# Editing an antibody Fv against a molybdopterin synthase sulfur carrier subunit

The target is the molybdopterin synthase sulfur carrier subunit from a Thermoproteota archaeon.

Target sequence: MMKVKVKFFSVLRDAAGVKEALVELRDGAKVSELLEELYFRWPKLRDERDVIVLVNGKPSSSLELKEGDEVALIPPVSGG

Starting Fv, numbered sequentially along the heavy (H:) and light (L:) chains: VH: QVQLVQSGAEVKKPGASVKVSCKASGYTFTTYYISWVRQAPGQGLEWMGVIFTPDDTRYAQKLQGRVTMTTDTSTSTAYMELRSLRSDDTAVYYCARLLTGDSNVWGQGTTVTVSS VL: DIQMTQSPSSLSASVGDRVTITCRASEDIIDFVSWYQQKPGKAPKLLIYAADSLQTGVPSRFSGSGSGTDFTLTISSLQPEDFATYYCQQRINTITFGQGTKLEIK

Folding the sequences together gives this model.
Amino acid sequence: MMKVKVKFFSVLRDAAGVKEALVELRDGAKVSELLEELYFRWPKLRDERDVIVLVNGKPSSSLELKEGDEVALIPPVSGG
Amino acid sequence: QVQLVQSGAEVKKPGASVKVSCKASGYTFTTYYISWVRQAPGQGLEWMGVIFTPDDTRYAQKLQGRVTMTTDTSTSTAYMELRSLRSDDTAVYYCARLLTGDSNVWGQGTTVTVSS
Amino acid sequence: DIQMTQSPSSLSASVGDRVTITCRASEDIIDFVSWYQQKPGKAPKLLIYAADSLQTGVPSRFSGSGSGTDFTLTISSLQPEDFATYYCQQRINTITFGQGTKLEIK
Repeated sequence: MMKVKVKFFSVLRDAAGVKEALVELRDGAKVSELLEELYFRWPKLRDERDVIVLVNGKPSSSLELKEGDEVALIPPVSGG
Repeated sequence: QVQLVQSGAEVKKPGASVKVSCKASGYTFTTYYISWVRQAPGQGLEWMGVIFTPDDTRYAQKLQGRVTMTTDTSTSTAYMELRSLRSDDTAVYYCARLLTGDSNVWGQGTTVTVSS
Repeated sequence: DIQMTQSPSSLSASVGDRVTITCRASEDIIDFVSWYQQKPGKAPKLLIYAADSLQTGVPSRFSGSGSGTDFTLTISSLQPEDFATYYCQQRINTITFGQGTKLEIK
């Protein structure tokens, strides 16, 4: 098991009720597994579609997460 | 490694209550959810609810009002109590840690029989 | 509540056949689907998670695919030990299992 730090931004803070949290995952978990855990724990996050995920400040890819990674969830940019 | 060991079989009459225990070992008990799943004879799997903390406990809507899930962190034990038992509550009751990958772990199951 | 509908409810097939079991969610669940195998008298065993990720120790003849609402479990070459009941599962907020697919080997 490993822990990652998740930070919620904008309307996602309201949906989660916190600005950040530690989330437990299996060792070697991918970003998609993290999202599943987040939606399980904070189901209101699903109300915001196309959430942007940054891992240590960079757009996520198929990379495995590691202990202590910092993951930012950002609502999609309003096209105006 | 991670193990979930459940209490033994129970025979109950309609209207009674049952409380099944699930003792966890091999991980820090307070770090993840315990789900309860039951299976009536010849039927599919039915999720009953999940507990992480007293503030994050969720029940299947069908069972709302009849089920209570609790934990005792000093003994690393989860409990599921089902009240006002009916004959259709006869089932095998599982506790499970439903994380993905190698962290998906099930208890051995507890048979509860409800009969007159 | 998100419902999971499996098809077919039961299936007979021969050793060596390719078998496909489908699961439809009543709402978009992204790829948050797991597949379980259960043999009589045993707890369910995880086969596939995150729609297409193979659980450690599961034979490579098992595979999963799909996203959104439609998901499949495929056994590429059926073996005698694959006689079991199979369940799909979603876990957004709550957990819902499909009704199960009983696979019988001819």

All structures and binding outcomes here are computed predictions, not measurements.

## Mutant 1: L:I92T

L:I92, in CDR-L3, rests against target R46. With threonine there, the model finds the Fv more likely to bind, and this mutant becomes the baseline, the design on which the next edit is made. L:T92 still lies against R46. A smaller, more polar neighbour may suit the charged arginine, though the contacts alone do not explain the gain.

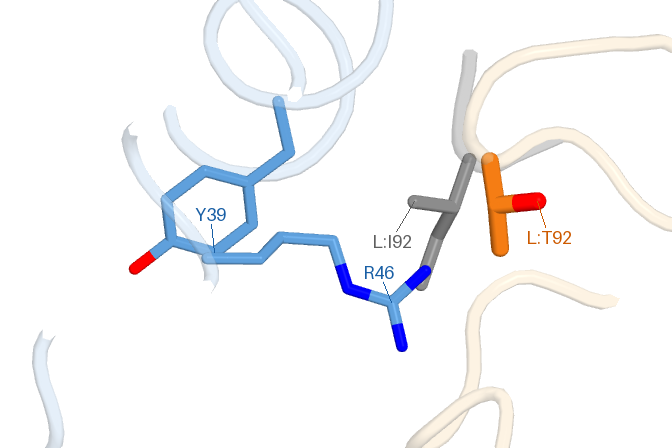
L:I92T beside target Y39 and R46, with the old side chain in gray, the new one in orange and target residues in blue. Throughout, dashed lines are the polar contacts of just the one model drawn; some don't hold up in repeat predictions, and the text doesn't count them.

## Mutant 2: H:T100S and L:I30D

H:T100, in CDR-H3, hydrogen bonds to target E33, while L:I30, in CDR-L1, has no stable partner in the baseline. The double mutant is more likely to bind, by the model, and both edits carry forward.

H:S100 only grazes target R26 and E33. L:D30 forms a salt bridge with target R46, and L:F32 now leans on that arginine too. Trading an idle hydrophobic group for a complementary charge is a plausible source of the gain, but neither edit is tested alone.

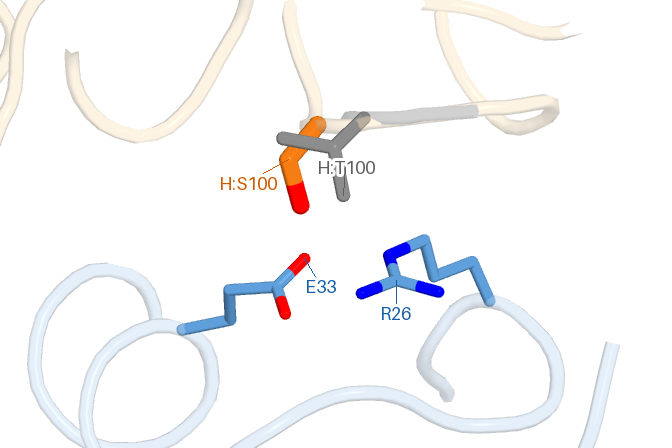
H:T100S with target R26 and E33.

## Mutant 3: L:T92S

L:T92 now sits at the fringe of target Y39, F40 and R46. Serine makes predicted binding less likely, so threonine stays. L:S92 brushes the same residues, leaving the contacts no guide to the loss. Since threonine outperforms both isoleucine and serine, the position may prefer a side chain that is both polar and branched.

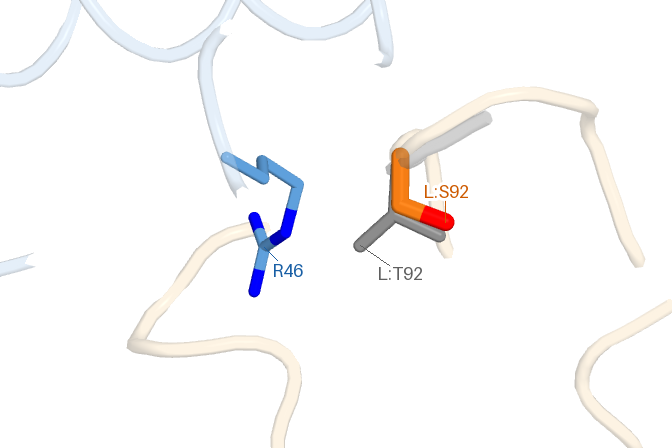
L:T92S with target R46.

## Mutant 4: H:G101R

H:G101, in CDR-H3, makes only glancing contact with target R26. By the model, the mutant is far less likely to bind, and it is dropped.

H:R101 presses against R26, bringing positive charges together. Elsewhere, the hydrogen bonds from H:T31 to target E24 and from H:Y33 to target E37 disappear, as does the contact of H:F52 with target F40. Repulsion probably contributes, and added bulk in place of a flexible glycine may also displace the heavy chain.

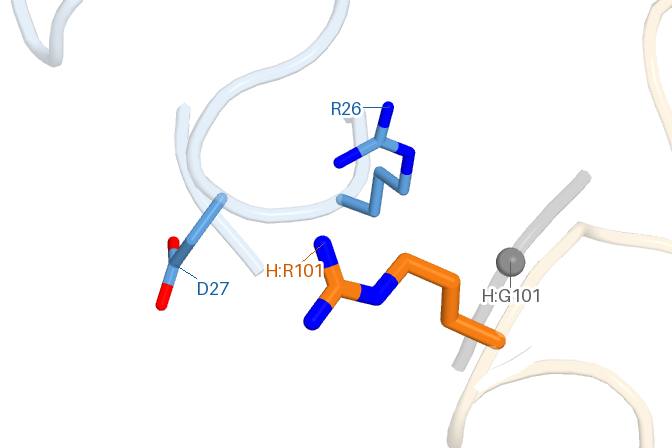
H:G101R with target R26 and D27.

## Mutant 5: L:R91H

L:R91, in CDR-L3, forms salt bridges with target E36 and E37 and lies against E36 and F40. Histidine leaves the Fv far less likely to bind in the model, and the baseline stands. No reliable pose emerges, so new contacts cannot be read. Histidine is shorter and mostly neutral, and presumably cannot replace arginine's reach and charge at this acidic stretch of helix.

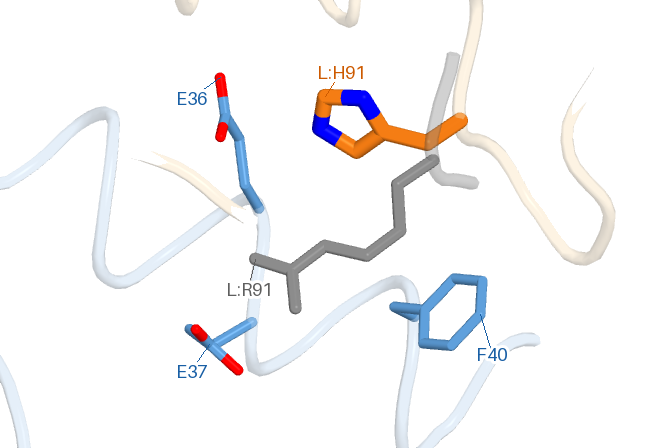
L:R91H with target E36, E37 and F40.

## Mutant 6: L:N93F

L:N93, in CDR-L3, sits against target P43. The model rates the mutant about as likely to bind as the baseline, which keeps its asparagine. L:F93 meets the same proline and finds no new partner, suggesting that extra hydrophobic surface has little to offer here.

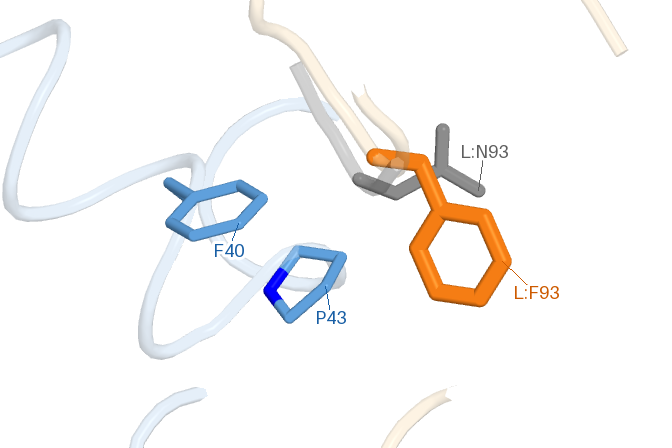
L:N93F with target F40 and P43.

## Mutant 7: H:D102E

H:D102, in CDR-H3, is just within reach of target R26. Lengthening it to glutamate lowers the modelled likelihood of binding, and the edit is discarded.

H:E102 ends up near another acid, target D27. H:Y33 loses its hydrogen bond to target E37, while H:F52 and H:R58 lose their packing with target F40 and P43, respectively. The extra methylene seems to carry the charge into a repulsive spot.

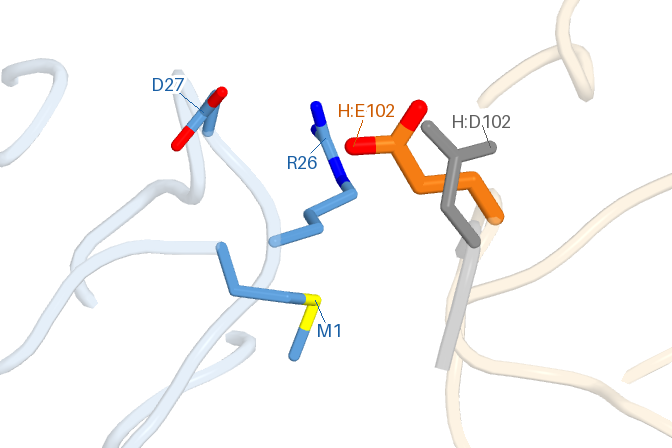
H:D102E with target M1, R26 and D27.

## Mutant 8: H:R58T and L:F32V

H:R58, in CDR-H2, hydrogen bonds to the backbone of target F40 and touches P43. L:F32, in CDR-L1, covers target E36, Y39 and R46. Together the edits make binding far less likely, by the model, and neither is kept.

The Fv cannot be placed on the target with confidence. Both replacements are probably too short to maintain the old contacts, but the loss cannot be divided between them.

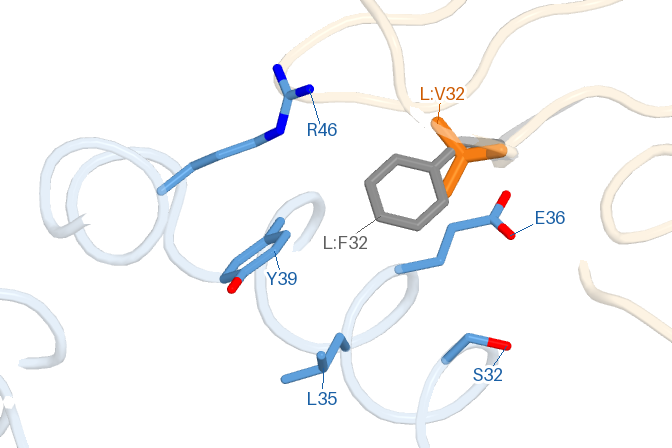
L:F32V with target S32, L35, E36, Y39 and R46, the mutant overlaid on the baseline's pose.

## Mutant 9: H:G101V and H:S103G

In CDR-H3, H:G101 skims target R26 and H:S103 rests on target M1. This mutant is predicted to be far less likely to bind, so the baseline is unchanged.

H:V101 meets target E33, and H:G103 has no lasting contact. H:S100 gains packing with target E36 and hydrogen bonds to E37. However, H:V50 leaves target F40, and the hydrogen bonds from H:T31 to target E24 and L:D28 to target R46 are lost. Moving the glycine may reshape the loop and shift the whole Fv. That would fit the result for H:G101R, although H:S103G could share the blame here.

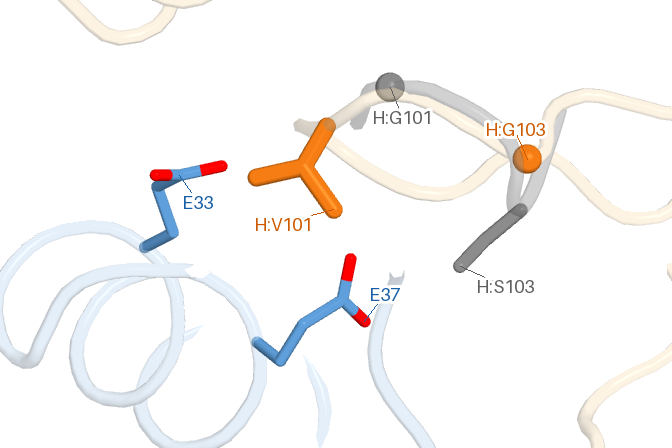
H:G101V and H:S103G with target E33 and E37, the baseline overlaid on the mutant's pose.

## Mutant 10: H:T31D

H:T31, in CDR-H1, hydrogen bonds to E24 on a target strand. With aspartate, the Fv is more likely to bind according to the model, and this becomes the baseline.

H:D31 gives up that hydrogen bond and settles against target K3 in a salt bridge. It remains close to the like-charged E24, so the attraction to lysine apparently outweighs the repulsion.

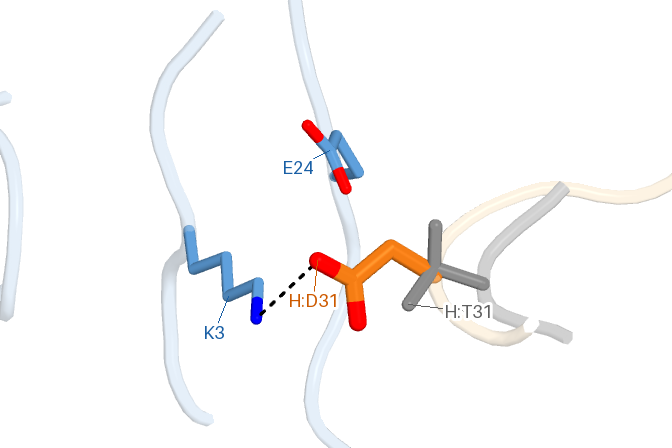
H:T31D with target K3 and E24.

## Mutant 11: L:I95V

L:I95, in CDR-L3, is among the residues surrounding target F40. The predicted likelihood of binding hardly moves with valine, and isoleucine is retained. L:V95 still reaches the ring, so the missing methyl group appears dispensable.

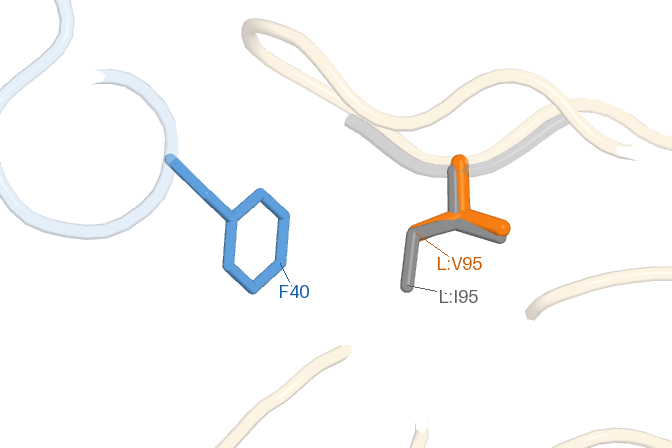
L:I95V with target F40.

## Mutant 12: H:V50L

H:V50, in CDR-H2, also touches target F40. The model judges the leucine mutant far less likely to bind, and valine stays.

H:L50 keeps contact with F40, but H:F52 comes off that ring, H:R58 comes off target P43, and H:Y33 loses its hydrogen bond to target E37. The space around F40 is probably tight enough that a longer side chain pushes the neighbouring contacts apart.

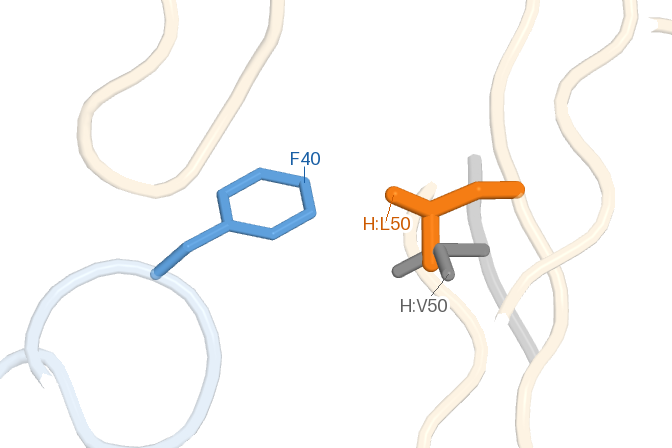
H:V50L with target F40.

## Mutant 13: H:L99G

H:L99, in CDR-H3, nestles against target M1, L25 and E37. Removing its side chain makes the Fv more likely to bind, by the model, and the edit joins the baseline.

H:G99 only brushes E37, but contacts appear elsewhere: H:Y32 lies against target E24, and H:D56 forms a salt bridge with target R41. Less bulk or a freer backbone may let the other heavy-chain loops seat more closely.

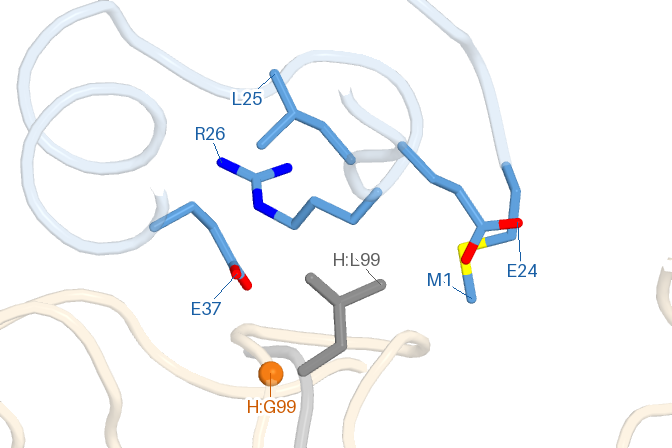
H:L99G with target M1, E24, L25, R26 and E37.

## Mutant 14: H:V50F

H:V50 still contacts target F40 in the new baseline. Binding is computed to be far less likely with phenylalanine, which is not adopted. The mutant yields no trustworthy pose. As with leucine, the likely problem is too much bulk in a space that fits valine.

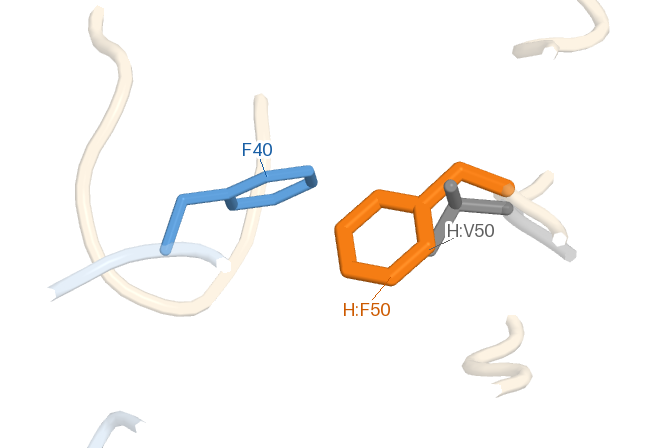
H:V50F with target F40, the mutant overlaid on the baseline's pose.

## Mutant 15: H:S100I

In this baseline, H:S100 hydrogen bonds to target E33. The isoleucine mutant is less likely to bind, by the model, so serine remains.

H:I100 lies against target E33 and E36 without that hydrogen bond, and H:S103 loses touch with target M1. This acidic surface probably prefers a hydroxyl, which serine and the original threonine both offer, to a larger hydrocarbon.

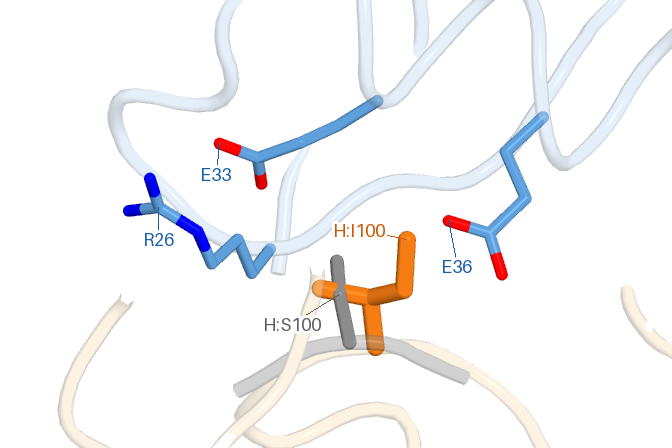
H:S100I with target R26, E33 and E36.

## The final design

The best design is mutant 13, which carries H:T31D, H:L99G, H:T100S, L:I30D and L:I92T. By the model, it is far more likely to bind than the starting Fv, and its interface is predicted with confidence.

Final sequence: VH: QVQLVQSGAEVKKPGASVKVSCKASGYTFTDYYISWVRQAPGQGLEWMGVIFTPDDTRYAQKLQGRVTMTTDTSTSTAYMELRSLRSDDTAVYYCARLGSGDSNVWGQGTTVTVSS VL: DIQMTQSPSSLSASVGDRVTITCRASEDIDDFVSWYQQKPGKAPKLLIYAADSLQTGVPSRFSGSGSGTDFTLTISSLQPEDFATYYCQQRTNTITFGQGTKLEIK

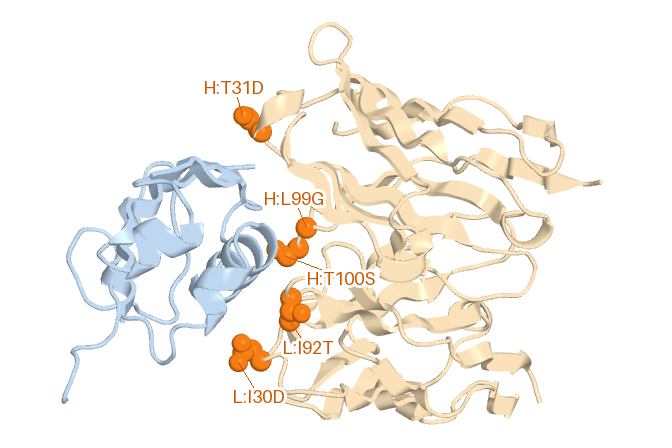
The whole final complex, with the target in pale blue, the Fv in pale orange and side chains that differ from the start as orange spheres.

## What this target wants from a binder

The predictions favor a close fit around the helical surface bearing target E36, E37 and F40. The glutamates pair with the long, positive L:R91, and E37 also takes hydrogen bonds from H:Y32 and H:Y33. F40 is surrounded by the aromatic H:Y33 and H:F52 and the aliphatic H:V50 and L:I95. Valine is tolerated at L:95, whereas H:50 fares badly with either larger residue tried. H:R58 and L:F32 flank this core and are best kept long and aromatic, respectively, though they are only tested together.

Around the core, the predictions favor complementary charges: H:D31 at target K3, L:D30 at target R46, H:D56 at target R41 and H:R97 at target E24. Of these, only H:D31 is supported by a single edit. Threonine is the best residue tried at L:92, and an aromatic ring at L:93 adds no evident benefit.

In the middle of CDR-H3, the model prefers small residues: glycine at H:99 and H:101, a hydroxyl at H:100 for target E33, and aspartate over glutamate at H:102. The changes to avoid are losing the arginine at L:91, crowding target F40 from H:50, adding bulk to this part of CDR-H3, and placing a positive charge beside target R26 or a negative one beside target D27.